The target was GrpE from Blochmanniella floridana, a nucleotide exchange factor for the chaperone DnaK. The site was a largely hydrophobic strand surface, flanked by a helix and charged loops.

Target sequence: MIDNNKHNQDINASSANTIKKDELSESACKIDSIIDPKDDQIIQLQIQLAQIKEHERNTILRLKAEIENIQRRNIQEIEKAHKFALDRFVSELLPVIDNLERTLGIIDRSNTTLSAIIEGIDLTLKSFLDTVYKFGVKSIHEIHIPFNPEIHQAISTMESEKYESNQVLTIVQKGYSLNGRLVRPAMVIVAKSKS

Starting nanobody (VHH): QLQLVESGGGLVQAGGSMRLSCAASGTNPNTLVGWHRQAPGKQRELVARIFKDITEYDDSVKGRFTISRDNTKNTVYLQMNSLKVEDTAVYYCAAIDLGLGGTNYDKFDYWGQGTQVTVSS

Predicted starting complex, target first:
Amino acid sequence: MIDNNKHNQDINASSANTIKKDELSESACKIDSIIDPKDDQIIQLQIQLAQIKEHERNTILRLKAEIENIQRRNIQEIEKAHKFALDRFVSELLPVIDNLERTLGIIDRSNTTLSAIIEGIDLTLKSFLDTVYKFGVKSIHEIHIPFNPEIHQAISTMESEKYESNQVLTIVQKGYSLNGRLVRPAMVIVAKSKS
Amino acid sequence: QLQLVESGGGLVQAGGSMRLSCAASGTNPNTLVGWHRQAPGKQRELVARIFKDITEYDDSVKGRFTISRDNTKNTVYLQMNSLKVEDTAVYYCAAIDLGLGGTNYDKFDYWGQGTQVTVSS
Repeated sequence: MIDNNKHNQDINASSANTIKKDELSESACKIDSIIDPKDDQIIQLQIQLAQIKEHERNTILRLKAEIENIQRRNIQEIEKAHKFALDRFVSELLPVIDNLERTLGIIDRSNTTLSAIIEGIDLTLKSFLDTVYKFGVKSIHEIHIPFNPEIHQAISTMESEKYESNQVLTIVQKGYSLNGRLVRPAMVIVAKSKS
Repeated sequence: QLQLVESGGGLVQAGGSMRLSCAASGTNPNTLVGWHRQAPGKQRELVARIFKDITEYDDSVKGRFTISRDNTKNTVYLQMNSLKVEDTAVYYCAAIDLGLGGTNYDKFDYWGQGTQVTVSS
């Protein structure tokens, strides 16, 4: 890189540099003796170099901003991927929960002979649920609320004298979400109008 | 294996009462149970169904028939009051497990043999 800090001040014999070229076949000899054609070429190259440096600086700043934008987007995508990485795994675990709940629903809880086994299954289900809840899983099991097709799937309708039409009467199979994203809708029976 | 056995049918006079029983072994809390009937020369029709505590009745029997469930005996009952000659039919118990997925939630997969109910004038 040529050092541009050298000033043209040592061209003091060229104090008449304010009038250039054209008028100049006769005067040009005098002006030419003051302004060396190589010195004019050096000035033009210095201007071009300064313009290239400014362009390069602006390009670098633009690229740095673009890199920061890409990095910001990448961090957001990584966070999204971590938040929902378990989506398929949780979906595959739901039948285990369903089967434990179905088993508990069949058992005669008044049978004192099986009480230790029943308690063991209850504790296993509770431990399983507590574990998946730590990872952002939530159950969808609320009844007597308006049917919401975003979280519920109606598998049948039945008349109800107590509850309004289009309300969830009961849960057939619990739904689940992971960090606010639906993994499985709750399968419900919905109240229908009397006709 | 879900098995359904009806009992309690027979002859009764109009205005009388009768209680049908459906012994349902192998059910679970997601089992929907229904009573159907088929009159001579007619198609089989749903009379009543029960899922947990939720009941539904055909208009022709509302106020006269009551469906109920005893989970300790695995039995579903149809209490029929104020019987009419038009209630004469073979009564079938039927069931479906709603928890098994699929697209046929309106069809009953399991059927009993039926019990005859005859209402005389």

All structures and outcomes reflect a prediction model's reading of the interface, not experiments. Numbering is sequential along each chain, and residues are the nanobody's unless marked as the target's. Each mutant was compared with the parent sequence, the best design up to that point, and replaced it only where stated.

## Mutant 1: Arg49Met, Phe51Trp

In CDR2, Arg49 hydrogen-bonded to the backbone of target Thr157 and touched target Met158, while Phe51 lay against target Thr170, Val172 and Ile189. Replacing both was predicted to be severely damaging. The nanobody could not be placed reliably. A lost hydrogen bond or an oversized ring could have been responsible.

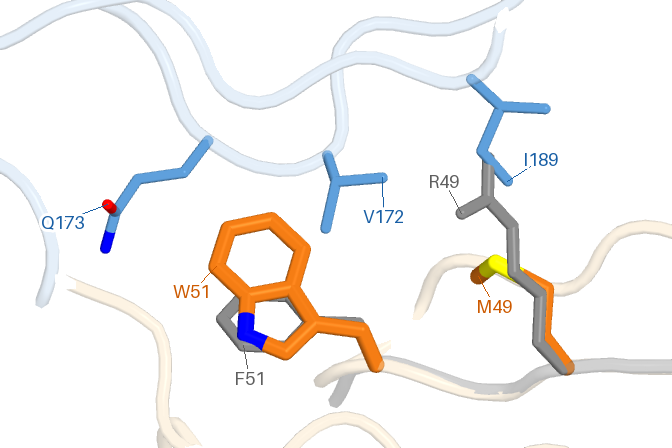
Phe51Trp and Arg49Met (old binder laid onto the new pose) with target Val172, Gln173 and Ile189; old side chains are gray, new ones orange and target residues blue. These views use one predicted model apiece and draw its polar contacts as dashes; the description keeps to bonds found in a majority of the models.

## Mutant 2: Ile54Val

Ile54 in CDR2 rested on target Met158, Leu169 and Thr170. Shortening it was predicted to be tolerated. Valine kept the same partners, suggesting that the extra methyl group was dispensable.

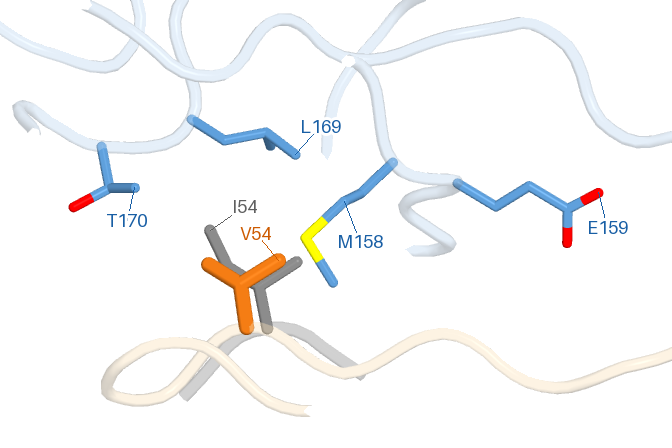
Ile54Val with target Met158, Leu169 and Thr170.

## Mutant 3: Tyr57Lys, Tyr105Trp

Tyr57 in CDR2 grazed target Glu159, and Tyr105 in CDR3 leaned on target Ile155. The mutant ranked worse. Its placement was too uncertain to show which mutation was responsible.

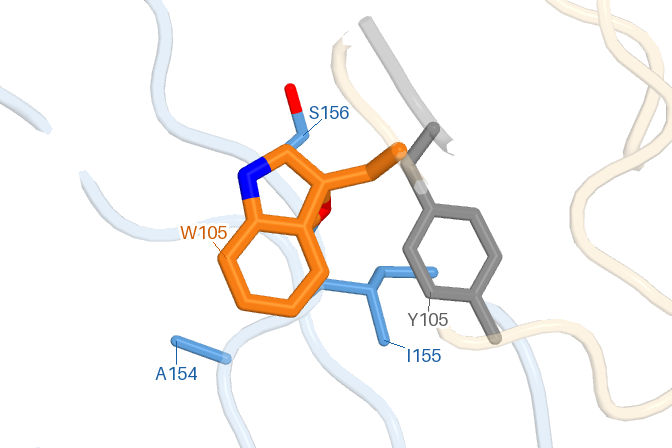
Tyr105Trp with target Ala154, Ile155 and Ser156.

## Mutant 4: Asn28Ser, Pro29Asp, Val33Met, Leu98Phe

In CDR1, Asn28 brushed target Arg102 and Ile106, Pro29 touched target Gly105, and Val33 had no lasting contact. Leu98 in CDR3 covered target Ile155 and Val172. Predicted affinity was essentially unchanged. Asp29 and Phe98 kept their predecessors' partners, so position 98 seemed to accept another large hydrophobic side chain.

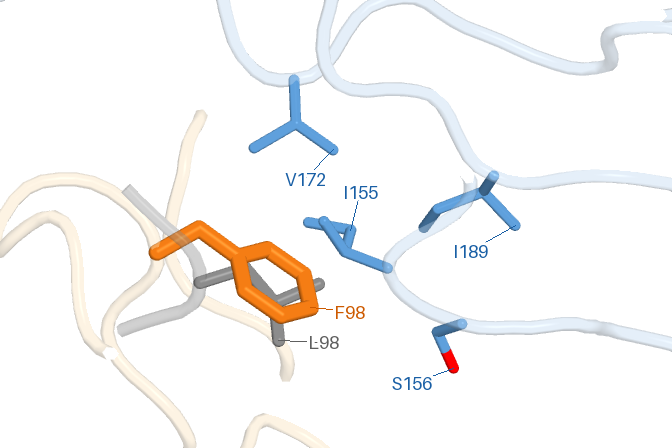
Leu98Phe with target Ile155, Val172 and Ile189.

## Mutant 5: Gly99Leu

Gly99 in CDR3 only skimmed target Val172. The mutation was predicted to be advantageous and entered the parent sequence. Leu99 nestled against target Val172, Gln173 and Met187, and Leu98 now also reached target Ile189. The gain probably came from burying nonpolar surface that glycine had left open.

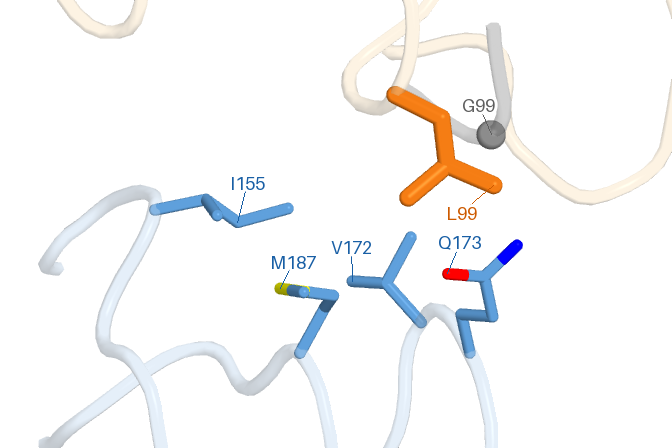
Gly99Leu with target Val172, Gln173 and Met187.

## Mutant 6: Pro29Arg, Ile54Leu, Asp97Glu, Leu99Gly

Pro29 now lay along the target helix at Arg102, Gly105 and Ile106. Ile54 and Leu99 held their strand patches, and Asp97 had no steady partner. Together the mutations were predicted to be tolerated. Leu54 kept the existing contacts, while Gly99 traded packing for a backbone hydrogen bond to target Gln173. A salt bridge from Glu97 to target Arg102 and a backbone hydrogen bond from Arg29 to target Gly105 may have helped offset the loss of Leu99.

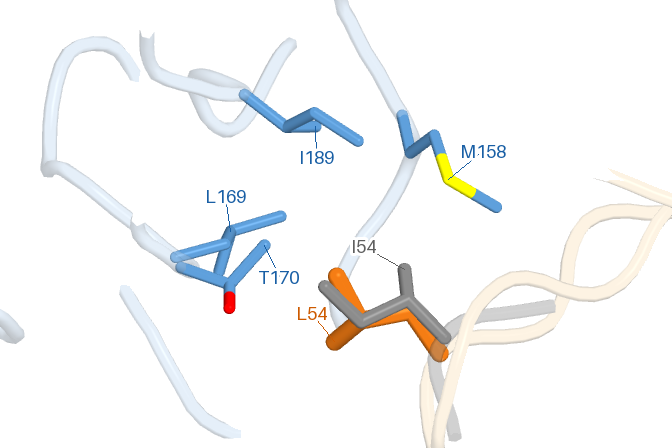
Ile54Leu with target Met158, Leu169 and Thr170.

## Mutant 7: Pro29Thr, Arg49Asn, Glu56Phe, Leu98Val

Arg49 and Glu56 in CDR2 hydrogen-bonded to the target backbone at Thr157 and Glu159 respectively, and Glu56 formed a salt bridge with target Lys192. Pro29 met the helix and Leu98 the hydrophobic strands. This mutant ranked far worse. No dependable binding mode emerged, possibly because both polar anchors were gone, although no mutation was isolated.

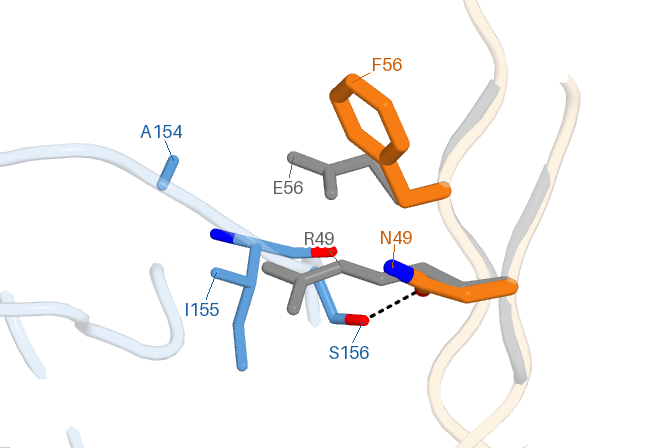
Glu56Phe and Arg49Asn (old binder laid onto the new pose) with target Ala154, Ile155 and Ser156.

## Mutant 8: Asn28Tyr, Pro29Glu

Asn28 lightly touched target Arg102, beside Pro29 on the helix. The ranking hardly moved. Tyr28 made no stable contact and Glu29 only grazed the helix, while Thr27 gained a hydrogen bond to target Arg102. This edge of the interface appeared adaptable.

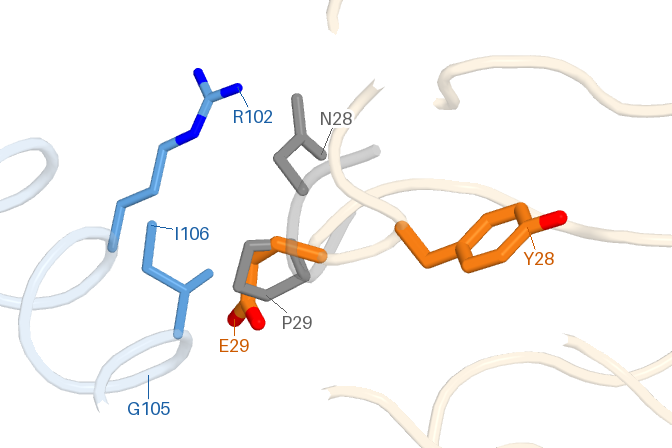
Pro29Glu and Asn28Tyr with target Arg102, Gly105 and Ile106.

## Mutant 9: Ile54Val, Phe108Tyr

Ile54 sat on target Met158, Leu169 and Thr170, whereas Phe108 in CDR3 made no persistent contact. Predicted affinity was higher, and both mutations were carried forward. Val54 kept the same partners and Tyr108 gained none, so the contacts did not explain the result. Since Ile54Val alone had been neutral in an earlier background, Tyr108 or the combination may have mattered.

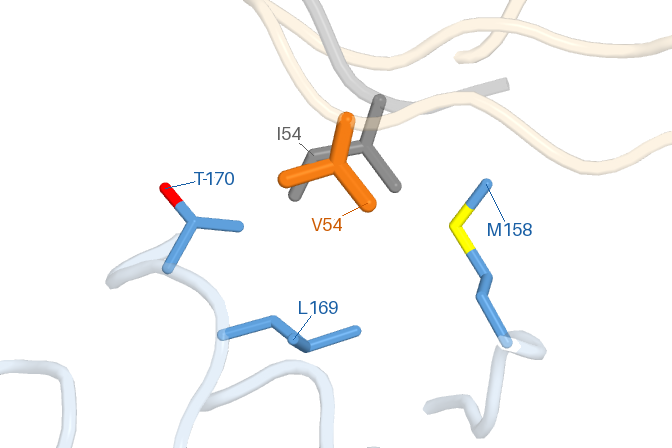
Ile54Val with target Met158, Leu169 and Thr170.

## Mutant 10: Pro29Ile, Val54Ile, Leu99Gly, Tyr108Phe

Pro29 touched target Arg102 and Ile106, Val54 and Leu99 covered the strands, and Tyr108 had no steady partner. Predicted affinity was far lower, and the modelled complex was unreliable. The mutant amounted to the starting sequence plus Pro29Ile, so undoing the earlier gains was a plausible cause.

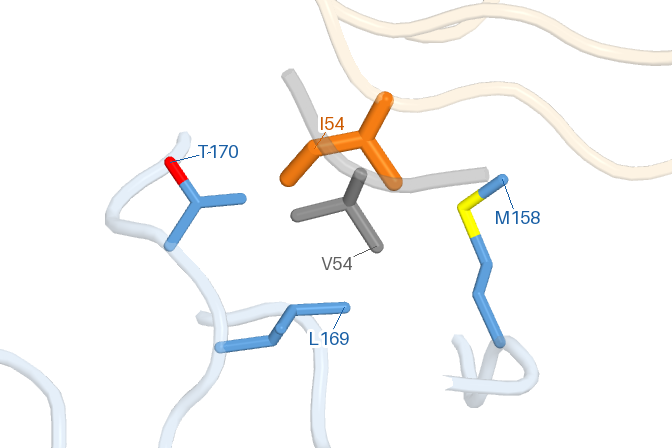
Val54Ile with target Met158, Leu169 and Thr170.

## Mutant 11: Pro29Tyr, Asn30Val, Leu98Ala, Leu99Tyr

Asn30, Leu98 and Leu99 converged on target Val172, with Pro29 on the helix. The set was predicted to be strongly damaging. Val30 lost contact, Ala98 no longer reached target Ile155 or Ile189, and Tyr29 kept only target Arg102. Tyr99 left target Met187 for target Asp98 and Arg102, and hydrogen-bonded to the backbone of target Val172. Thinner hydrophobic cover probably outweighed the new contacts.

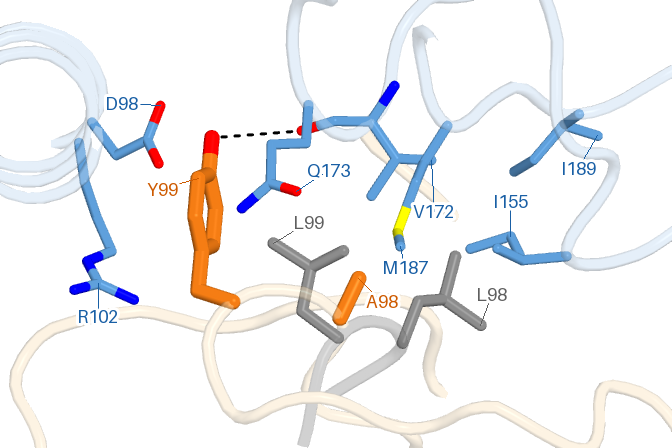
Leu99Tyr and Leu98Ala with target Asp98, Arg102, Ile155, Val172, Met187 and Ile189.

## Mutant 12: Lys52Arg, Val54Ile, Leu99Gly, Thr103Gly

Lys52 in CDR2 hydrogen-bonded to the backbone of target Ile171. Val54 and Leu99 lay on the strands, and Thr103 in CDR3 had no regular contact. The mutant ranked worse. Arg52 kept the bond and added one to target Thr170, and Ile54 retained the same partners. Gly99 gave up the leucine's packing, a likely cost, though Pro29 also slipped off the helix.

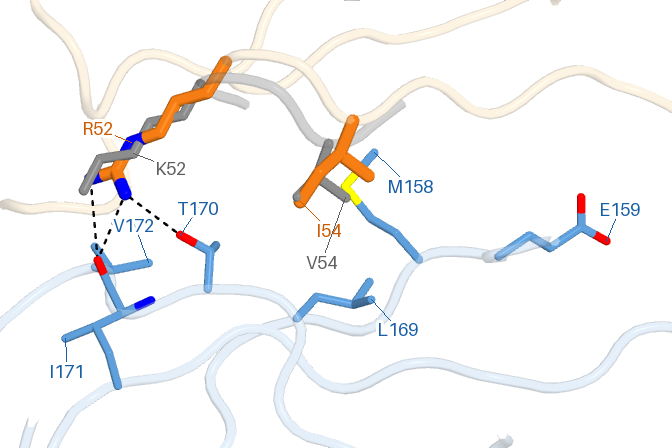
Val54Ile and Lys52Arg with target Met158, Leu169, Thr170 and Ile171.

## Mutant 13: Pro29Ile

Pro29 rested against target Arg102 and Ile106. Isoleucine was predicted to be tolerated. It kept target Arg102 while Thr27 picked up target Ile106, suggesting that this mutation alone had not caused the fall in mutant 10.

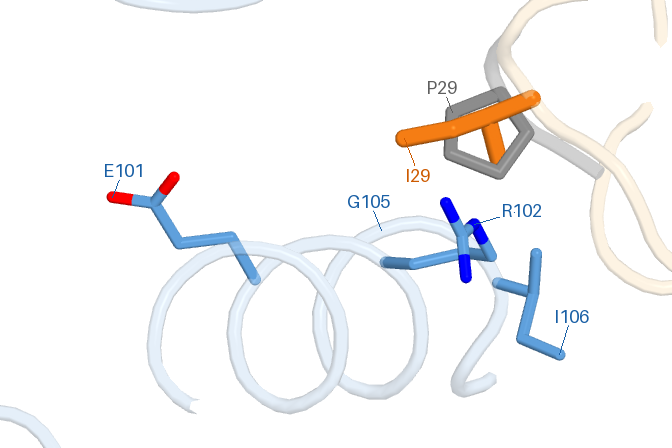
Pro29Ile with target Arg102, Gly105 and Ile106.

## Mutant 14: Pro29Asp, Lys52Trp

Pro29 contacted the helix, and Lys52 bonded to the backbone of target Ile171. Predicted affinity was much lower, with no trustworthy placement. Because Pro29Asp had been tolerated within mutant 4, the likelier cause was exchanging lysine's flexible hydrogen-bond donor for a bulky ring.

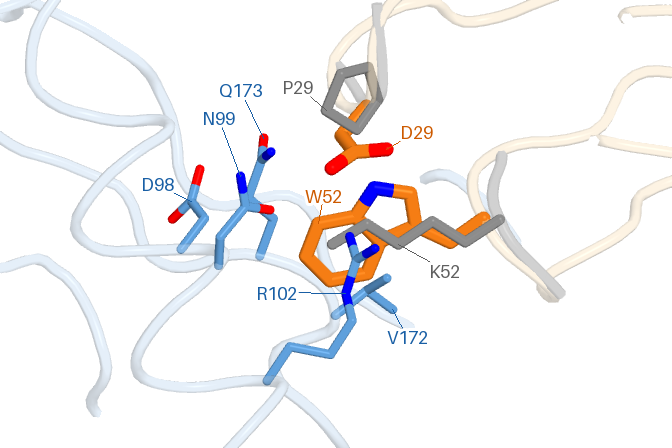
Lys52Trp and Pro29Asp (old binder laid onto the new pose) with target Asp98, Arg102 and Val172.

## Mutant 15: Asn28Leu, Pro29Ile, Leu32Met, Asn104Asp

Asn28 and Pro29 touched the helix, while Leu32 in CDR1 and Asn104 in CDR3 lacked steady partners. The mutant ranked better and became the parent sequence. Met32 reached target Met158, Ile29 spanned target Arg102, Gly105 and Ile106, and framework Asp59 gained a salt bridge to target Lys194. Leu28 and Asp104 made no lasting contact. The added packing may have helped, but no single mutation could be credited.

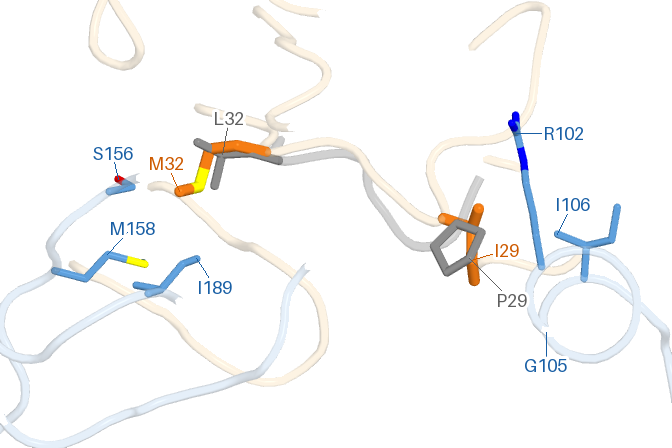
Pro29Ile and Leu32Met with target Arg102, Gly105, Ile106 and Met158.

## Mutant 16: Glu56Lys

Glu56 lay against target Met158 and Glu159, hydrogen-bonding to the latter's backbone despite their like charges. Reversing the charge was predicted to be highly damaging. The resulting placement was uncertain, but lysine probably forfeited the hydrogen bond and may have been repelled by target Lys192.

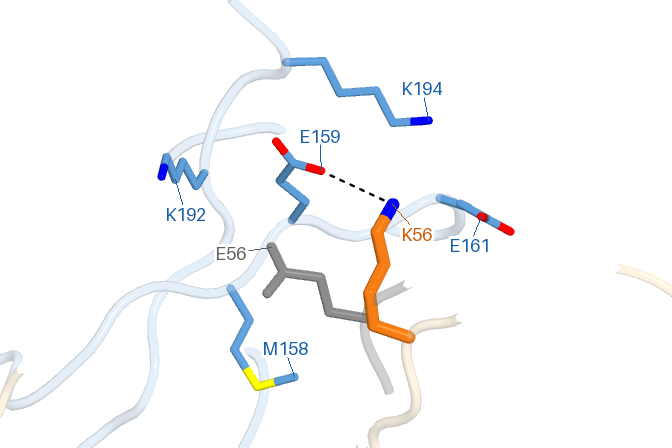
Glu56Lys with target Met158, Glu159, Glu161, Lys192 and Lys194.

## What the predictions favored

Mutant 15 was the best design overall, carrying Asn28Leu, Pro29Ile, Leu32Met, Ile54Val, Gly99Leu, Asn104Asp and Phe108Tyr. It ranked far better than the start, and its interface was predicted with moderate confidence.

Final sequence: QLQLVESGGGLVQAGGSMRLSCAASGTLINTMVGWHRQAPGKQRELVARIFKDVTEYDDSVKGRFTISRDNTKNTVYLQMNSLKVEDTAVYYCAAIDLLLGGTDYDKYDYWGQGTQVTVSS

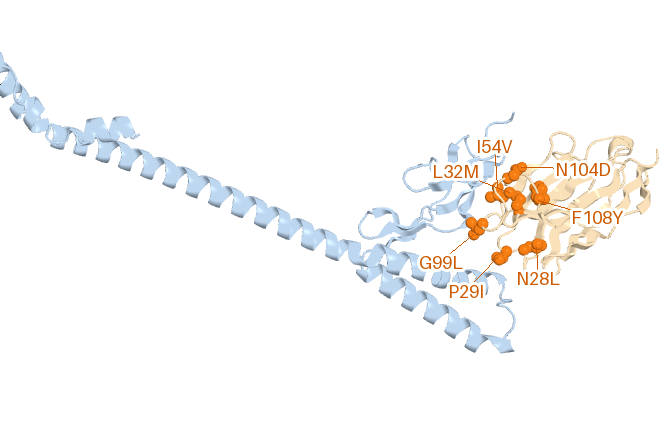
The final complex, with the target pale blue, the binder pale orange and side chains that differ from the start as orange spheres.

The predictions favored hydrophobic cover over target Ile155, Val172, Met187 and Ile189, supplied by Phe51, Tyr105, leucine or phenylalanine at 98, and leucine at 99, the only mutation that helped on its own. Position 54 accepted valine, isoleucine or leucine beside target Met158, and Met32 joined that patch as part of an improved set.

Around this core, they favored keeping Arg49, Glu56 and a long donor such as Lys52, all hydrogen-bonded to the target backbone. Positions 28 and 29, by the helix, were permissive. The clearest change to avoid was lysine at 56. On the evidence of combined mutations, the predictions also disfavored replacing Arg49, placing tryptophan at 51 or 52, shrinking Leu98 and, in most backgrounds, giving up Leu99.